Shaping a minibinder against TsaB

The target is TsaB from a Saprospiraceae bacterium, a subunit of a tRNA-modifying complex: MSFLNPQTTSQPPILAIETATEYCSMALCNKDGIWFSKEELKADPVRVLSGWLDRLAAEADLGIADLKAIAVSIGPGSFTGLRAGISFAKGLSYGLDIPILGISSLEGIALGMRMNNADFDYYLPMIDARREEVYMAVYDREGKILKRAFSHDFSLTGEIADLESGAKLALGGSGAAKTVTFLKNYESTLSEIVSHASFIGIIGKKRYETKIWDDRSTLAPDYIKEPNITTAKVKKYQT

The starting binder has 79 residues: MAEKLVLEGADDPVFQDDLGKEVLEVALKVIKERFGDDAKVIRFGILDSDDPNQLYVYLVVKLPDGSTRHVIMLLEKKE

The binder's third strand pairs with the target strand running from Ile34 to Ser37 and continues along the target's N-terminal tail. Its other strands reach helical patches around target Met115 and Ile202. Every structure and outcome here comes from computation, with no affinity measured. Mutations are always in the binder, and each design is compared with its parent sequence, the best so far.

What is the expected outcome of Arg34Tyr, Arg69Gln, Ile72Leu and Lys78Glu? Probably much improved binding. Helix residue Tyr34 keeps arginine's contact with target Phe36, adds Ile34, and hydrogen bonds to target Asn30 and Asp32. In the third strand, Gln69 trades a salt bridge to target Glu59 and a like-charge encounter with Lys38 for hydrogen bonds to Ser37 and Lys38. Leu72 keeps target Trp35 but loses Ser198, Phe199 and Ile202, while Glu78 pairs backbones with target Phe3. No single mutation can claim the gain, and all four enter the parent sequence.

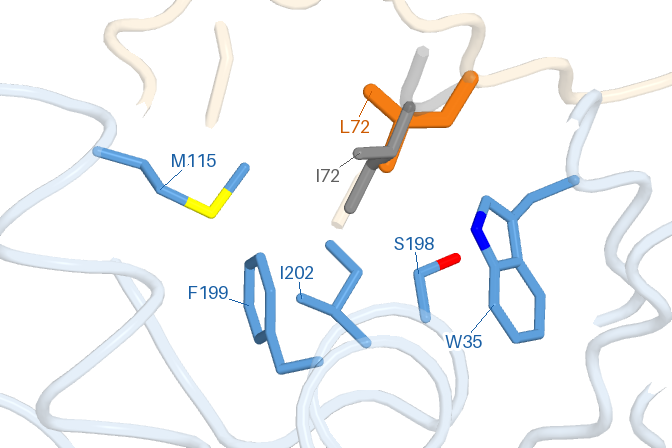
Ile72Leu, with the old side chain gray, the new one orange, and target residues including Trp35 and Phe199 blue. These views use one predicted model apiece and draw its polar contacts as dashes; the text follows the consensus of the predictions, so the two can differ.

Would you expect Asp18Glu, His70Arg and Glu76Gln to loosen the binder's hold? No, the predicted hold is about the same, so the parent stays. Helix position 18 has no lasting contact either way. In the third strand, Arg70 replaces a hydrogen bond to target Glu39 with a salt bridge, while Gln76 loses target Gln7 and shifts its backbone bond from Asn5 to Leu4.

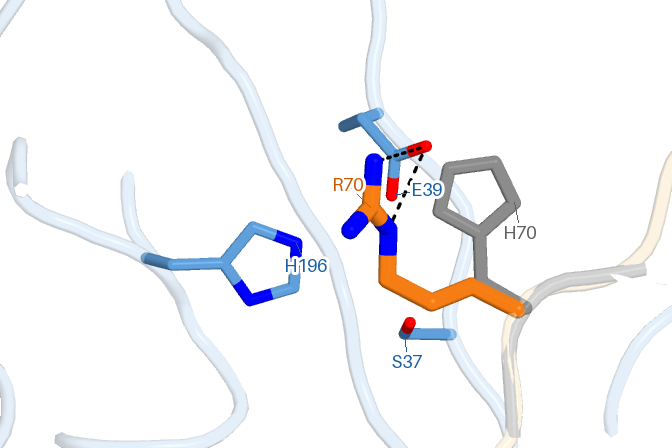
His70Arg beside target Ser37, Glu39 and His196.

Do Gly45Lys, Ser67Glu and Glu76Gln damage the interface? No, they are predicted to benefit binding, and this becomes the parent sequence. Lys45, in the first strand, reaches target Asn116 with a hydrogen bond that glycine lacked. Glu67, in the third, forms a salt bridge with target Lys38, where serine only grazed Arg55. These new polar links may explain the gain, since Gln76 gives up target Gln7 and keeps just its backbone bond to Asn5.

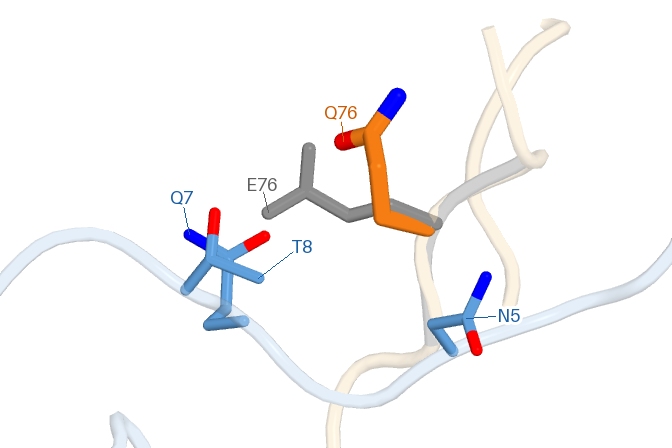
Glu76Gln beside target Asn5, Gln7 and Thr8.

Is the Leu47Ser, Gln69Phe and Lys77Val variant predicted to bind more weakly than its parent, or more strongly? More weakly, the prediction says. Small, polar Ser47 gives up most of leucine's first-strand packing against target Met115 and Asn116, and neighboring binder Asp48 loses Met115 too. Phe69 touches target Lys38, Arg55, Leu56 and Glu59 but drops the hydrogen bond to Ser37. Loop residue Val77 gains target Leu4, apparently too little compensation.

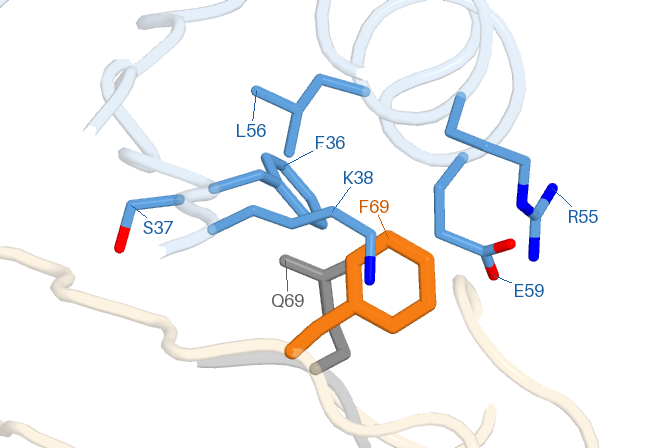
Gln69Phe among target Phe36, Ser37, Lys38, Arg55, Leu56 and Glu59.

What should we expect from His70Arg with Val71Ile? Probably unchanged binding, which leaves the parent in place. Ile71 rests on target Phe36 just as valine does. Arg70 again forms a salt bridge with target Glu39, but binder Glu67 loses its bridge to Lys38, so the two may cancel.

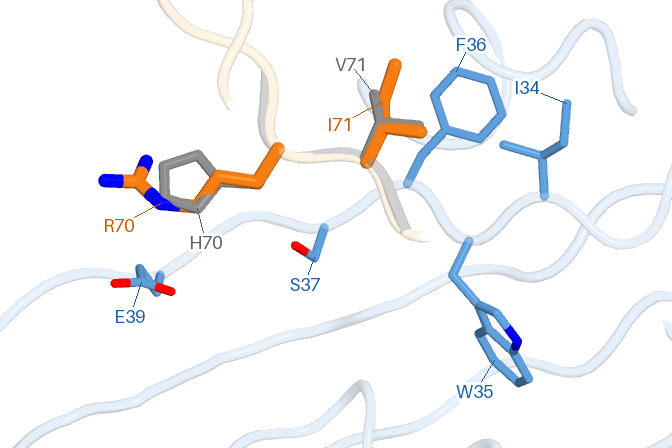
His70Arg and Val71Ile along target Ile34 to Ser37, with Glu39.

Would Leu72Ile, Leu74Phe and Glu78Asn loosen the hold? Yes, it is predicted to loosen greatly. Ile72 keeps the backbone bond to target Trp35 but loses the side-chain packing, and Phe74 loses leucine's contact with target Gln7. Binder Val71 also leaves target Phe36, suggesting a poorly seated third strand, even though Asn78 adds hydrogen bonds to the tail.

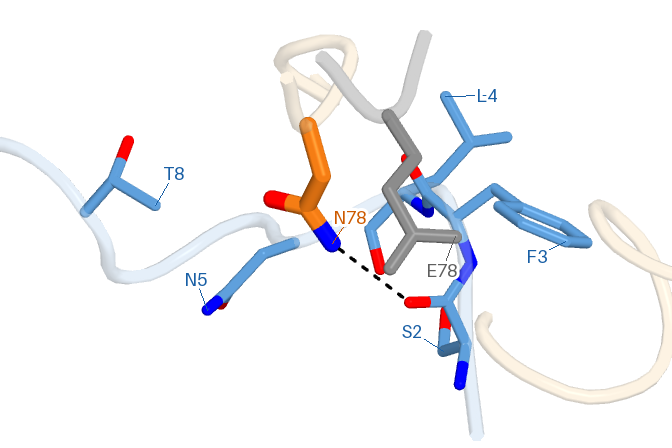
Glu78Asn beside target Ser2 to Asn5 and Thr8.

Can you tell whether Leu47Ile, Asp48Glu, Leu72Val and Leu74Trp harm the interface? Yes, binding is expected to suffer badly. In the parent, Leu47 and loop residue Asp48 hold target Met115, while Leu72 and Leu74 touch target Trp35 and Gln7. The variant has no reliably modelled arrangement, so contacts cannot identify the cause.

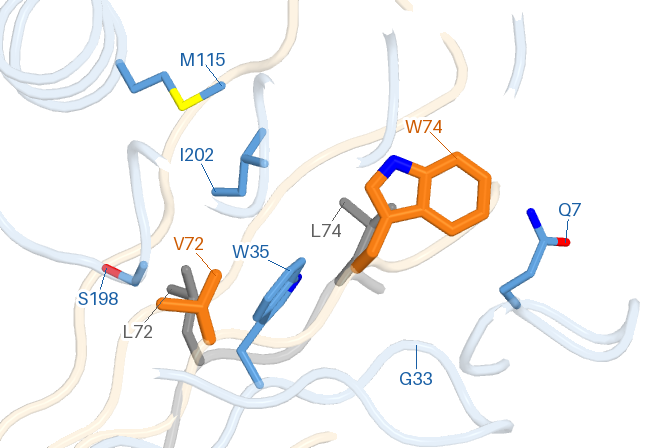
Leu74Trp and Leu72Val with target residues including Gln7, Gly33 and Trp35.

Would Arg43Leu, Leu47Ile and Leu75Lys make the predicted binding weaker or stronger? Far weaker, most likely. First-strand Arg43 has no steady partner in the parent, but Leu75 lies against target Leu4, a greasy neighbor that may suit lysine poorly. Again the binder cannot be placed with confidence. Both such designs share Leu47Ile, though neither tests it alone.

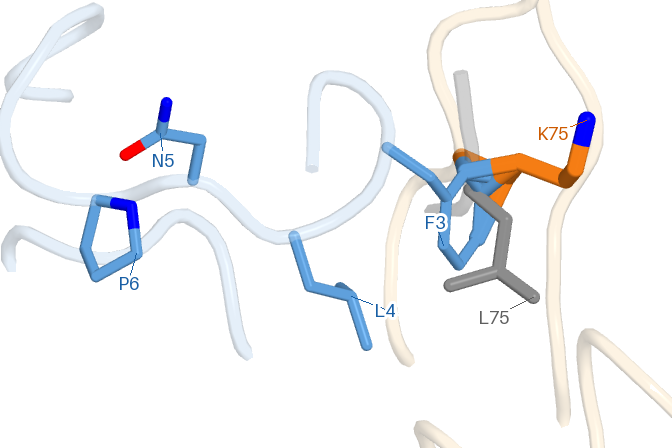
Leu75Lys beside target Phe3, Leu4, Asn5 and Pro6.

What is the expected effect of Glu67Thr, Leu72Ala and Gln76Lys? Probably much diminished binding. Neutral Thr67 forfeits the salt bridge to target Lys38, and Ala72 keeps its backbone bond to target Trp35 but no longer packs against it. Lys76 picks up target Gln7, which seemingly cannot offset those third-strand losses.

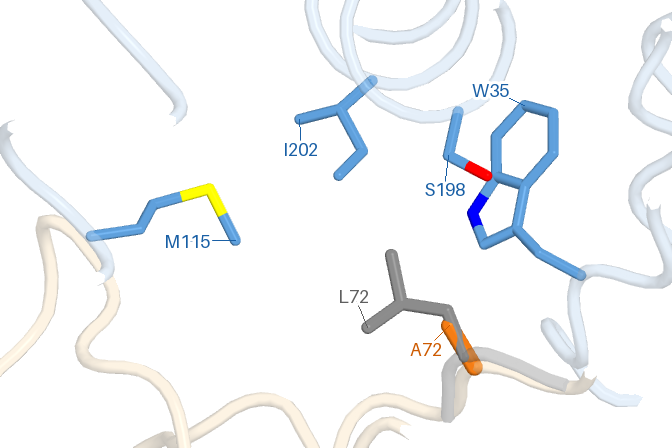
Leu72Ala with target Trp35, Met115, Ser198 and Ile202.

Would you expect Glu22Ser, Tyr34Phe, Leu63Glu and Leu72Tyr to slacken the grip? Yes, sharply, by prediction. In the helix, Ser22 largely loses target Phe3 and Leu4, while Phe34 keeps its packing but lacks the hydroxyl that bonded to target Asn30 and Asp32. Second-strand Glu63 brings negative charge near target Glu59, which leucine only brushed. Tyr72 extends from target Trp35 to Met115, Ser198 and Phe199, but the extra contacts do not rescue the design.

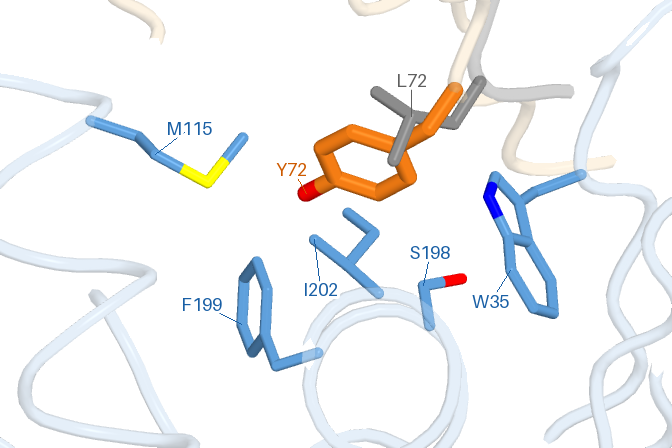
Leu72Tyr among target Trp35, Met115, Ser198, Phe199 and Ile202.

Do Lys45Tyr, Asp50Thr and Leu63Ile damage the interface? Yes, computed binding suffers heavily. Tyr45 loses the hydrogen bond to target Asn116, and loop residue Thr50 loses the salt bridge to target Arg114. Ile63 sheds only faint contacts, so the two lost polar links are the more plausible cause.

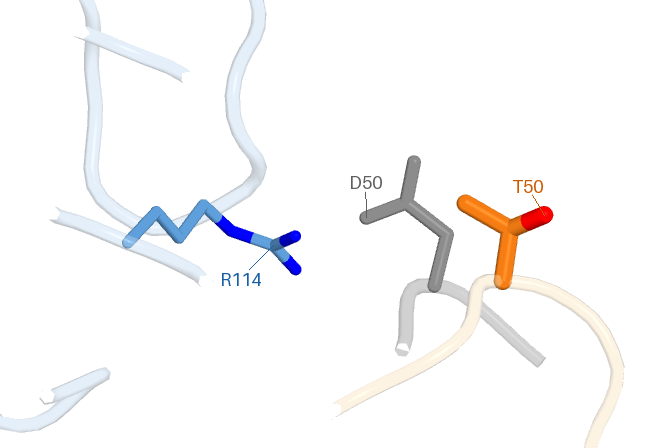
Asp50Thr beside target Arg114.

Is the Leu63Ile and Glu78Phe variant expected to be a weaker or a stronger binder? Weaker, most likely. Ile63 again has no steady partner. Phe78 keeps the backbone bond to target Phe3 but shifts its packing to Asn5. Elsewhere, binder Gln69 loses target Phe36 and Ser37, and binder Met73 loses Ile34, which may matter more than the local changes.

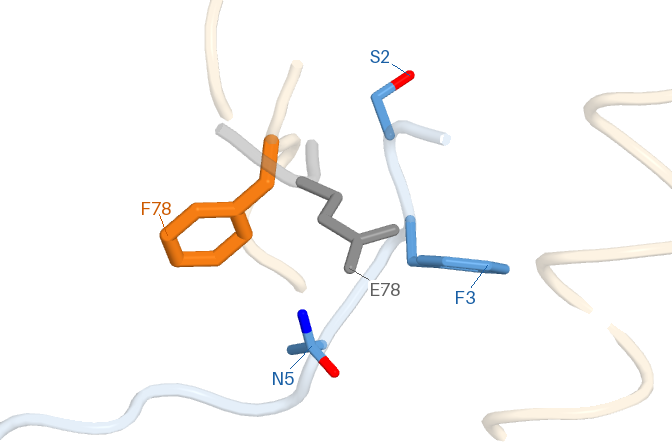
Glu78Phe beside target Ser2, Phe3 and Asn5.

What outcome is expected for Leu47Tyr, Asp48Leu and Gln54Ala? Probably similar binding, so the parent is retained. Tyr47 still covers target Met115 and Asn116. Leu48 preserves the backbone bond to target Met115, which needs no particular side chain, and adds Ala118. Second-strand Ala54 loses only a glancing contact with target Gln7.

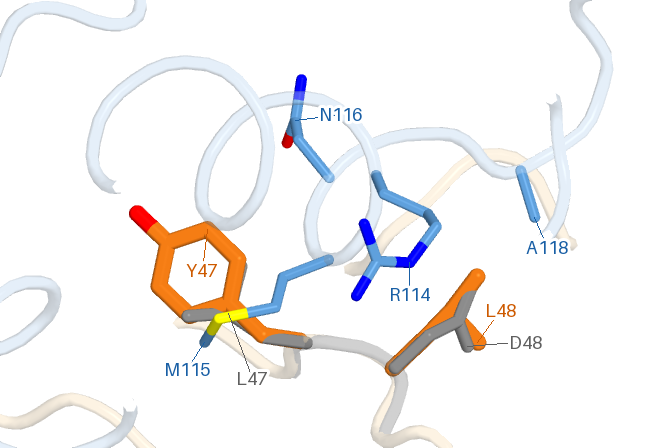
Asp48Leu and Leu47Tyr beside target Arg114, Met115, Asn116 and Ala118.

Would Leu55Met, Leu74Gln and Leu75Tyr loosen the hold? Yes, the modelled hold weakens. Second-strand Met55 loses a marginal contact with target Leu4, while Tyr75 preserves its own. Polar Gln74 only skims target Gln7, where leucine packed, and binder Gln69 and Val71 both leave target Phe36, again suggesting an unsettled third strand.

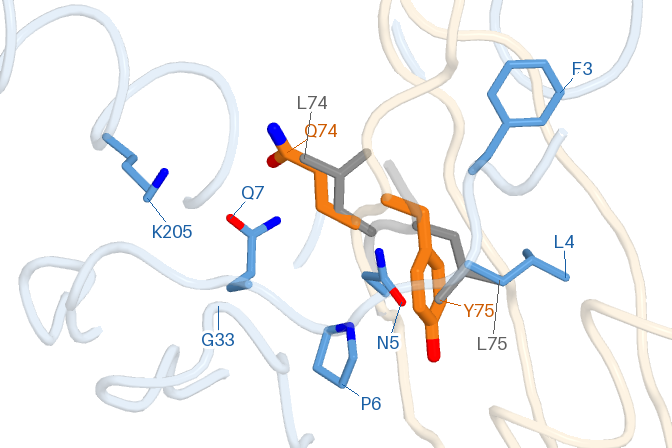
Leu75Tyr and Leu74Gln with target Phe3 to Gln7, Gly33 and Lys205.

Can you tell whether Val30Ile and Tyr58Trp hurt the interface? No, they are expected to benefit binding, and both are kept. Helix residue Ile30 packs against target Pro6, which valine scarcely reached. Second-strand Tyr58 has no steady contact in the parent, whereas tryptophan's larger ring meets target His196, Ser198 and Phe199. Binder Leu5 and Val6 also gain target Tyr23 and Phe199, so broader nonpolar packing plausibly explains the improvement.

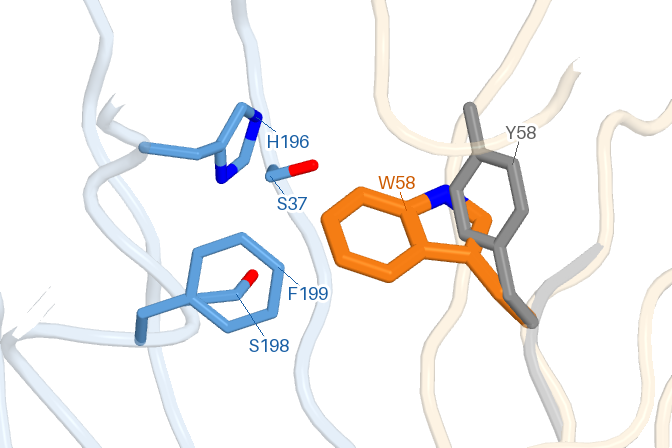
Tyr58Trp with target Ser37, His196, Ser198 and Phe199.

This is the best design overall, predicted to bind far better than the start, with a confidently modelled interface: MAEKLVLEGADDPVFQDDLGKEVLEVALKIIKEYFGDDAKVIRFKILDSDDPNQLYVWLVVKLPDGETQHVLMLLQKEE

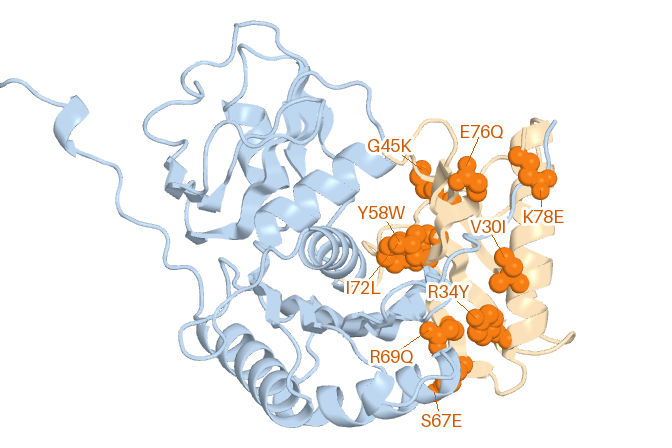
The final complex, with the target pale blue, the binder pale orange and side chains that differ from the start as orange spheres.

The predictions favor backbone pairing from binder positions 70, 72, 76 and 78 to target Ser37, Trp35, Asn5 and Phe3. Around it they favor leucine at 72 and 74, tyrosine at 34 for both packing and hydrogen bonds, isoleucine at 30, tryptophan at 58 by target Phe199, and leucine or tyrosine at 47 over target Met115. The preferred polar partners are Lys45 for target Asn116, Asp50 for target Arg114 and Lys206, and Glu67 and Gln69 for target Lys38. Positions 48, 70 and 71 appear more tolerant.

The predictions discourage replacing Leu72 or Leu74, putting serine or isoleucine at 47, removing those polar partners, or placing an acid at 63 near target Glu59. Because every design changes several residues, these preferences remain inferences from combinations.